A binder for the SGNH hydrolase-type esterase domain-containing protein from Bradyrhizobium had to satisfy a chemically mixed surface. The site combined helices, where hydrophobic side chains lay among charged ones, with loops rich in polar groups. Covering the former risked stripping water from the latter without supplying new hydrogen-bond partners.

The target sequence was: MAFGASFSELQRMRARFGEVTRHQFQDHQDVRKTIIRSSLDGLDRPIVVLGDSLIEMADFPKALCGKPVVSGGIGGATTSDFLRVGPEILASSKPAAVVVALGANDGNDPLQKQRTSDLLREIGKLSPVVITMSTKREEFNRSDLGKDGVHLTRSASAAFVSRITAPVERGLGGCD

The starting design, an 80-residue minibinder, was: SMFGMALLSLLTNFLERIFDEVETGSVSLKRIIRRLRRGIRYAERQLRENGYRMTKQQQRTLRGLIQIAKDLLAYVEARA

Predicted complex (target, then binder):
């Protein structure tokens, strides 16, 4: 039962895997955080949509219920990532509502539900309305994906974005 | 590019799951080998056909992921 050397090789491969991806995702998150905070600066009671690449790549209306809409999408982001950056993004904002659209990048992590609950609680300290949506692959049909098999078609993206309207309106107690 | 970020995220999640399955022994090595081979072919096709849609840094990362997958395949094949 001498598996230490073999397991050590596997651990070294996992470490290399982490190094290969570290700068690409961390640098992108830092840039996006700065851009999103800048987009929120000076806005009164915005609707903020936090999420992954499905949110970053989506076109949102400029306003909903008379309130500016800000895309807070960060490609590749997980629920763990947003536990850290979500409060940082919202720190000096007074949003009217926050939509949290995540899950695509979390894999089959059994702790994801708890992390999502923790995230919604933290965001709830900063916004009177918090809505969650899943971006997991099972939310979409293959026909919703482009020929690359990766991103949503324009029509599927528009349909996904439109799903925020009713929950946001309900959370705000209606729109004018 | 956003295409590059989405692709790299997909492949990172794929490899994370394969590492977990190898480490826990929760999936047969034969199935892991098939999945790794398919994932490598997919990733190499993406680099060939859609690499122009990626930054040079994203292409380097994709090549790194492919090499990790190949090394992991060799590791698993040696133990199957």
């Amino acid at each position: 039962m001498a598996f230490g050397a073999s397991f050590s090789e596997l651990q070294r491969m996992r470490a290399r895997f982490g190094e290969v991806t570290r700068h690409q995702f961390q640098d992108h998150q830092d840039v996006r955080k700065t851009i999103i905070r800048s987009s929120l600066d000076g806005l009164d009671r915005p609707i903020v949509v936090l999420g992954d690449s499905l949110i970053e790549m989506a076109d949102f209306p400029k306003a909903l219920c008379g309130k500016p809409v800000v895309s807070g999408g960060i490609g590749g982001a997980t629920t763990s990532d947003f536990l850290r950056v979500g409060p940082e993004i919202l720190a000096s904002s007074k949003p009217a509502a926050v939509v949290v659209a995540l899950g695509a990048n979390d894999g089959n992590d059994p702790l994801q539900k708890q992390r999502t609950s923790d995230l919604l609680r933290e965001i709830g300290k900063l916004s009177p309305v918090v809505i969650t949506m899943s971006t997991k692959r099972e939310e979409f049909n293959r026909s919703d994906l482009g020929k690359d098999g990766v991103h949503l078609t324009r029509s599927a993206s528009a349909a996904f974005v439109s799903r925020i309207t009713a929950p946001v309106e309900r959370g705000l107690g209606g729109c004018d | 590019s956003m295409f590059g970020m989405a692709l790299l995220s997909l492949l990172t999640n794929f490899l994370e799951r394969i590492f977990d399955e190898v480490e826990t022994g929760s999936v047969s090595l034969k199935r892991i080998i098939r999945r790794l081979r398919r994932g490598i072919r997919y990733a190499e096709r993406q680099l060939r056909e859609n690499g122009y849609r990626m930054t040079k840094q994203q292409q380097r990362t994709l090549r790194g992921l492919i090499q990790i997958a190949k090394d992991l395949l060799a590791y698993v094949e040696a133990r199957a």

Its first helix ran along the target's F17 and F25 towards the loops, while its third lay against the stretch from S6 to T21. This design was the initial reference, and each candidate carried mutations in the binder that was the reference at the time. All structures and outcomes were computed, and none was tested experimentally.

## Positions 8, 15 and 68

L8I+L15K+I68L was a poorer predicted binder. The binder's L8 had touched the target's Q24, while L15 and I68 had flanked its F17. No reliable pose emerged. A charged lysine beside that ring may have been costly, but it was not tested alone.

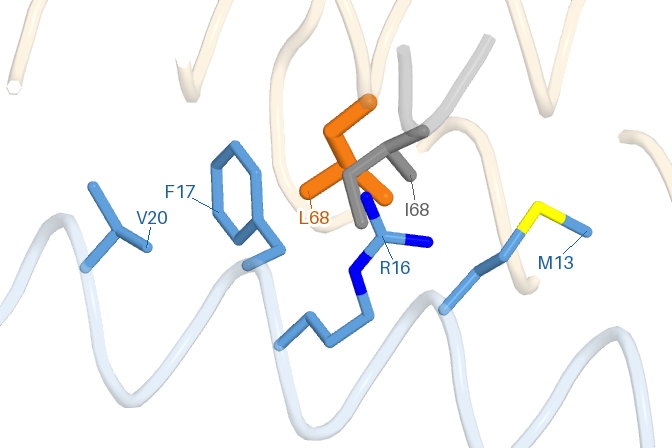
I68L near the target's M13, R16, F17 and V20, with the old side chain gray, the new one orange and target residues blue. Dashes in these pictures mark polar contacts in a single prediction; some don't hold up in repeat predictions, and the text doesn't count them.

## Positions 12, 23, 71 and 79

With T12M+E23F+D71R+R79N, computed binding went down sharply. The binder's E23, D71 and R79 had formed salt bridges with the target's R14, R16 and E9, respectively, and T12 had met its F17 and F25. The complex could not be modelled confidently, plausibly because three complementary charges were removed or reversed together.

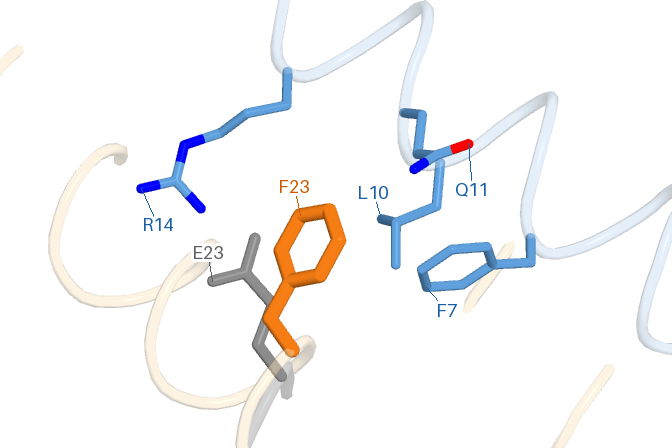
E23F with the target's F7, L10, Q11 and R14.

## Positions 7, 57 and 58

The modelled interface deteriorated with L7S+Q57L+Q58L. The binder's L7 had only grazed the target's V150, and the two glutamines its Q24. Such marginal contacts did not explain why the pose became uncertain.

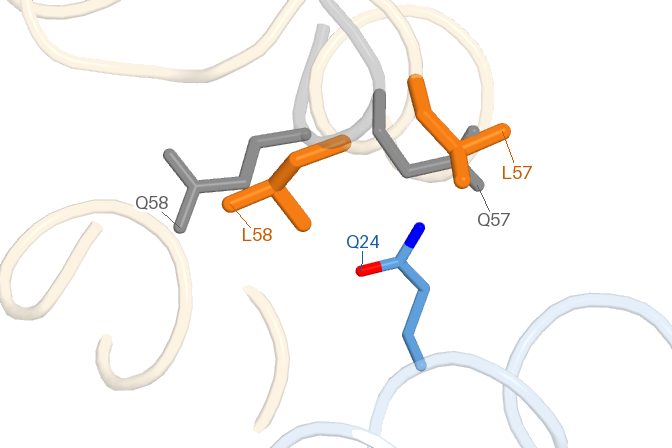
Q57L and Q58L beside the target's Q24.

## Positions 8, 19 and 58

L8D+F19V+Q58L was a much poorer predicted binder, with no dependable pose. The binder's F19 had spanned the target's L10, M13, R14 and F17, an area probably too broad for valine. L8D also put a charge where leucine had met the target's Q24, so the cause remained shared or unresolved.

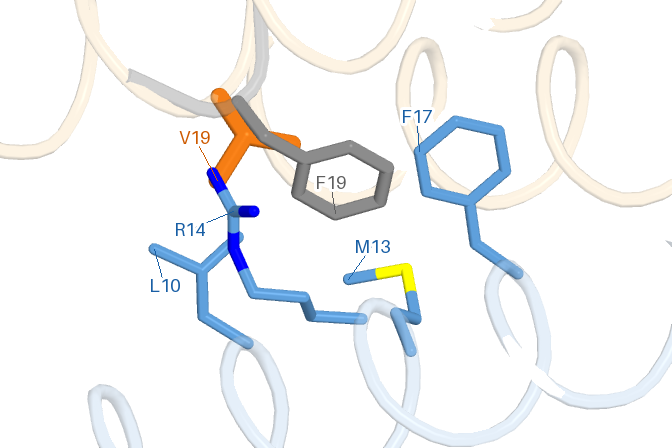
F19V, laid onto the earlier design's pose, with the target's L10, M13, R14 and F17.

## Positions 12, 13 and 72

Computed binding went down with T12I+N13S+L72A. Isoleucine kept the contacts with the target's F17 and F25 and added T21. However, the shorter serine and alanine scarcely reached the target's N105 and M13, respectively, suggesting that lost packing outweighed the gain.

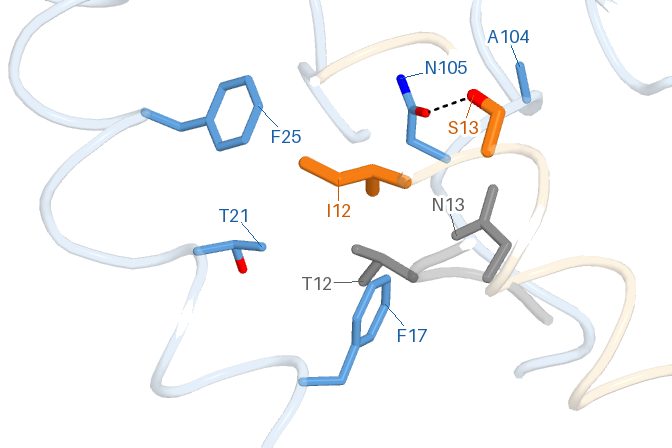
T12I and N13S among the target's F17, T21, F25, A104 and N105.

## Positions 19, 68 and 75

F19Y+I68V+Y75W was a better predicted binder and became the reference. Tyrosine preserved the ring's packing at position 19 and added a hydrogen bond to the backbone of the target's M13. Valine retained only the target's F17, while tryptophan exchanged hydrogen bonds to its S6 for one to E9. The new backbone bond was an attractive explanation, although no mutation was isolated.

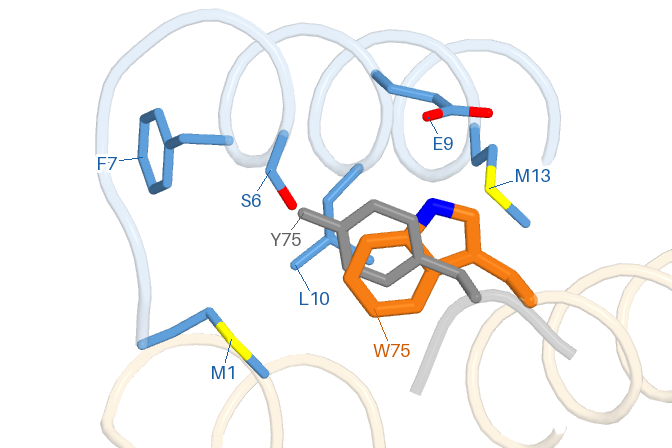
Y75W with the target's S6, E9, L10 and M13.

## Positions 2, 23 and 61

The modelled interface deteriorated severely with M2Q+E23Y+T61Y, leaving no trustworthy pose. The binder's M2 had rested on the target's E56 and M57, and T61 on its V20 and T21. E23Y removed a salt bridge partner of the target's R14, as E23F had done, consistent with a preference for an acid there.

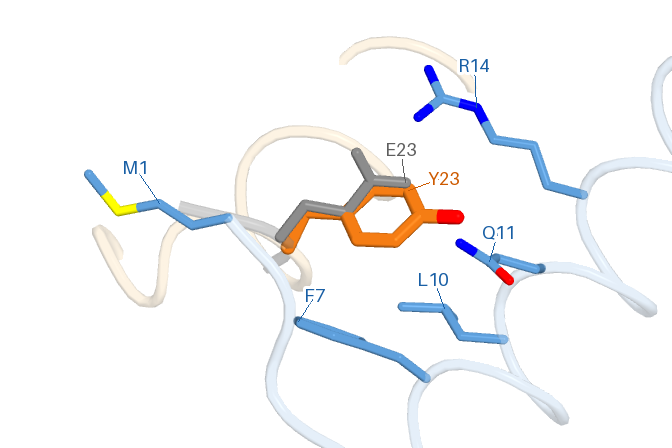
E23Y near the target's F7, L10, Q11 and R14.

## Positions 7, 65 and 79

L7F+L65Q+R79L drove computed binding far down, and the binder could not be placed with confidence. Its L7 had contacted the target's V150, and R79 had hydrogen-bonded to S6. Its L65 had covered the target's F17, V20 and T21, a largely nonpolar patch that probably suited glutamine poorly.

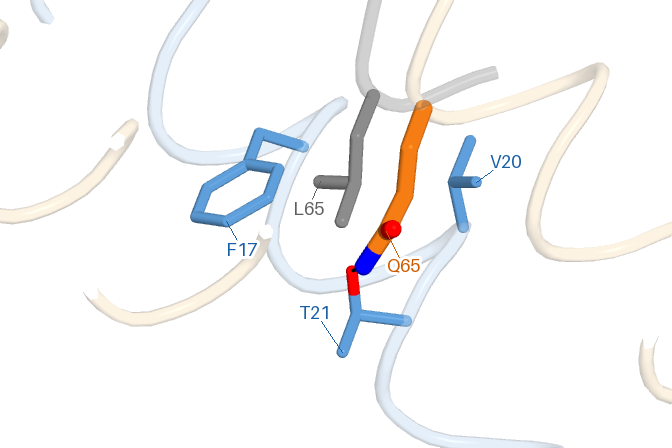
L65Q against the target's F17, V20 and T21.

## Position 3

F3M alone gave a poorer predicted binder. Phenylalanine had packed against the target's D148, V150 and H151, whereas methionine reached only H151. The binder's Q46 and R53 also lost their polar bonds to the target's D148. Despite some new packing nearby, these loops appeared less well held.

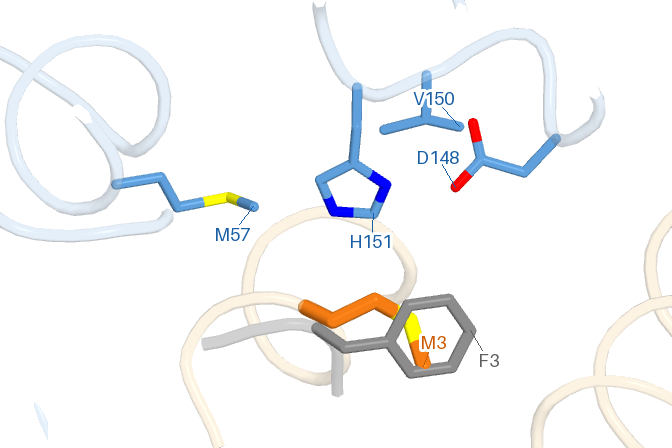
F3M with the target's M57, D148, V150 and H151.

## Position 65

Computed binding went down with L65F. The ring kept the target's F17 but lost V20 and T21, and some distant contacts disappeared too. Since both side chains were hydrophobic, the preference for leucine probably reflected shape.

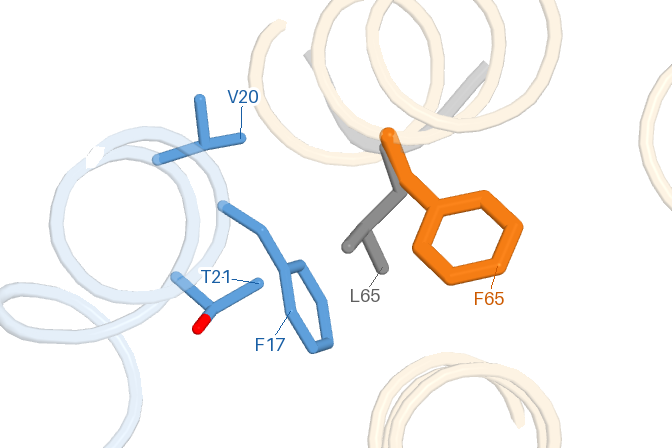
L65F beside the target's F17, V20 and T21.

## Position 12

T12R greatly improved the modelled interface and became the reference. Like threonine, arginine packed against the target's F17 and F25, but it also hydrogen-bonded to the backbone of G76. Its length apparently let it lie along the rings while delivering a donor to the loop, which neither methionine nor isoleucine could have supplied.

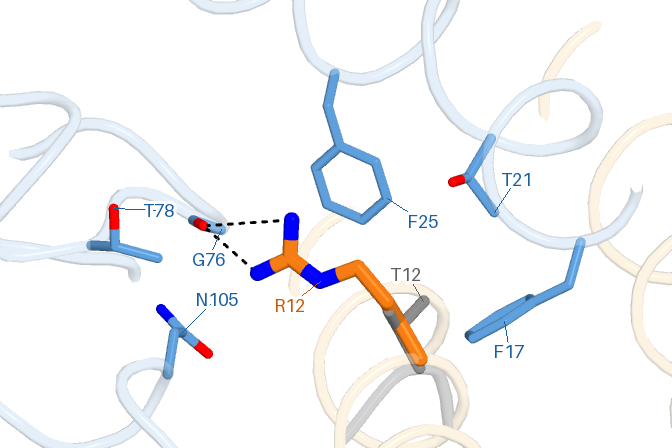
T12R among the target's F17, T21, F25, G76, T78 and N105.

## Position 15

L15P was a far poorer predicted binder, without a credible pose. Leucine had leaned on the target's F17. Proline, which lacks a backbone amide hydrogen, probably distorted the binder's main contact helix as well as giving up that packing.

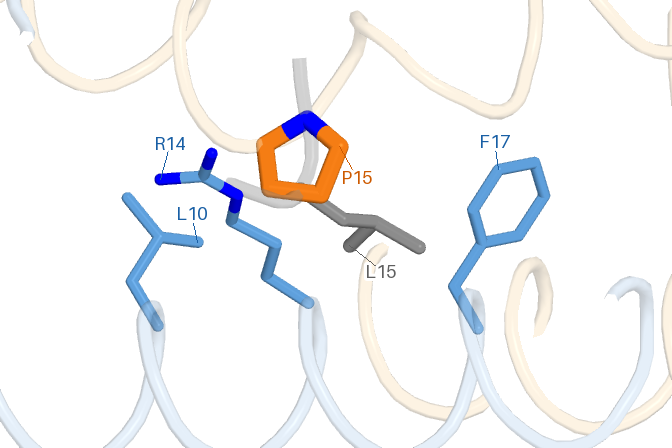
L15P near the target's L10, R14 and F17.

## Positions 3, 10, 53 and 75

Computed binding went up with F3M+L10F+R53W+W75Y, which became the reference. The binder's F10 packed on the target's R137 and V150, where leucine had only skimmed G149 and V150. The restored Y75 regained its hydrogen bonds to the target's S6, and W53 made no lasting contact. The binder's M3 kept the packing on the target's H151 and added a backbone hydrogen bond. F3M had been unfavorable alone, so it either depended on context or was offset by the other mutations.

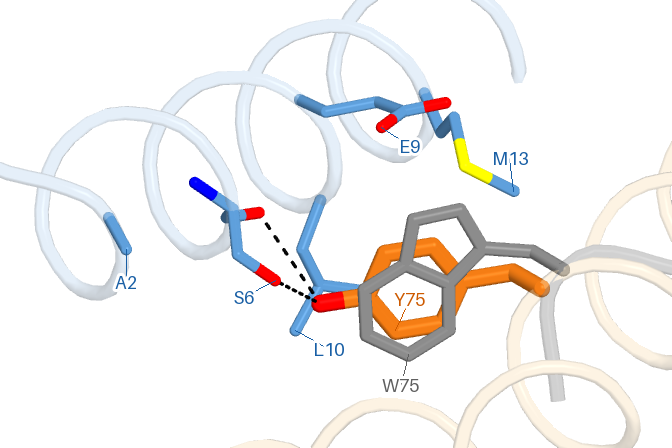
W75Y with the target's S6, E9, L10 and M13.

## Positions 6, 9 and 19

The modelled interface deteriorated with A6T+S9A+Y19H. Threonine gained a hydrogen bond to the target's S53, but alanine lost the serine's bond to the G76 backbone. Histidine gave up both the target's L10 and the bond to its M13 backbone. The two lost backbone bonds may have outweighed the new one.

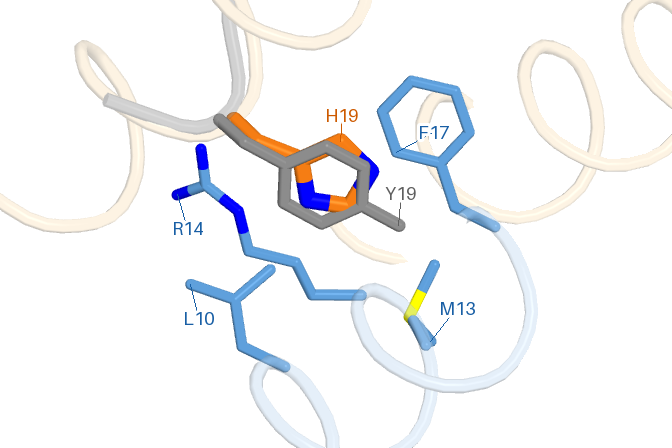
Y19H with the target's L10, M13, R14 and F17.

## Positions 3, 9, 13 and 19

M3F+S9D+N13D+Y19F sent computed binding steeply down. Each mutation removed hydrogen bonding, respectively to the target's H151, G76, A104 and N105 together, and M13, although much of the packing survived. Charged aspartate cannot donate to a backbone carbonyl, and placing two at the interface probably added a desolvation cost.

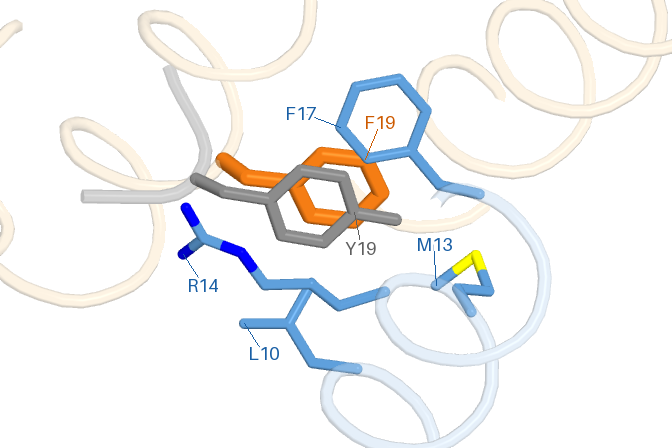
Y19F against the target's L10, M13, R14 and F17.

## Positions 13, 65 and 75

N13I+L65S+Y75F was a poorer predicted binder. Isoleucine packed on the target's A104 and V150 but lost the hydrogen bonds to A104 and N105. Serine reached only the target's F17, and phenylalanine lacked the hydroxyl that had bound S6. The binder's R17 also approached the target's R137, a potentially repulsive pairing.

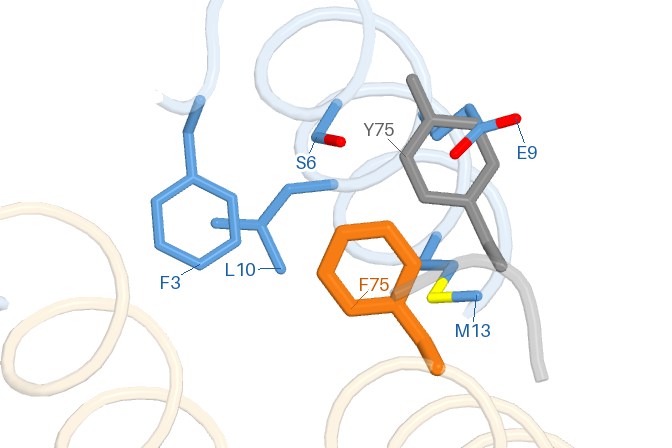
Y75F with the target's F3, S6, E9, L10 and M13.

## Positions 6, 8 and 13

With A6H+L8F+N13Y, the modelled interface deteriorated markedly. Position 6 shifted from the target's H151 to M57, and position 8 lost its F25. Tyrosine, like isoleucine, traded the asparagine's hydrogen bonds for packing on the target's A104 and V150. Three larger side chains may have displaced the helix, since the binder's M2, M3 and F10 also lost contacts.

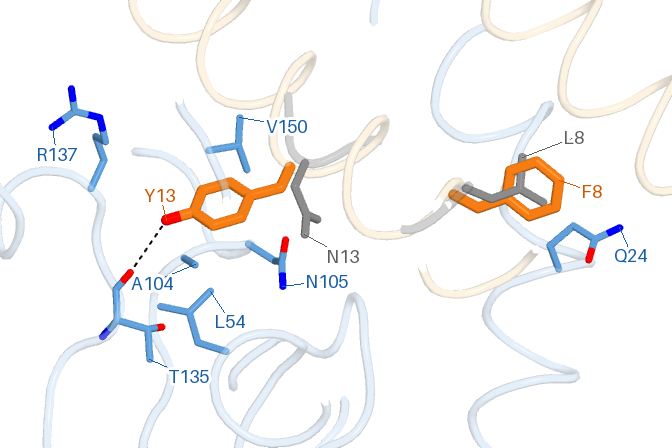
N13Y and L8F, with the old binder laid onto the new pose, near the target's Q24, A104, N105, R137 and V150.

## The final design and the preferences of the site

The best design was the reference established by F3M+L10F+R53W+W75Y. It differed from the start by F3M+L10F+T12R+F19Y+R53W+I68V, had a confidently modelled interface and was a far better predicted binder.

Its sequence was: SMMGMALLSFLRNFLERIYDEVETGSVSLKRIIRRLRRGIRYAERQLRENGYWMTKQQQRTLRGLIQVAKDLLAYVEARA

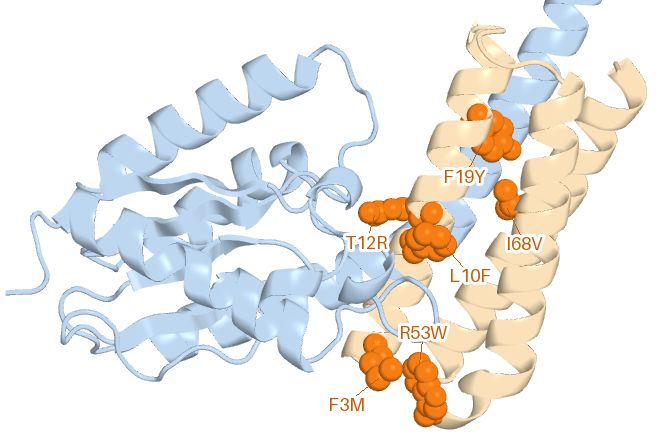
The whole final complex, with the target pale blue, the binder pale orange and side chains that differ from the start as orange spheres.

The predictions favored hydrophobic packing around the target's F17, secured by hydrogen bonds to the target backbone. Single mutations gave the firmest evidence: arginine at binder position 12, reaching the target's G76, and leucine at 65, fitting its V20 and T21. Combined mutations suggested tyrosines at binder positions 19 and 75, serine at 9 and asparagine at 13 as hydrogen-bond partners. They also supported nonpolar residues at 8 and 15, phenylalanine at 10, and the binder's E23, D71 and R79 opposite complementary charges. Position 3 had no context-independent preference.

The predictions disfavored proline within the first helix and a ring at binder position 65. Less certainly, they argued against acids at 9 and 13, added bulk at 6, 8 and 13, and giving up the salt bridges or hydrogen bonds that surrounded the hydrophobic patch.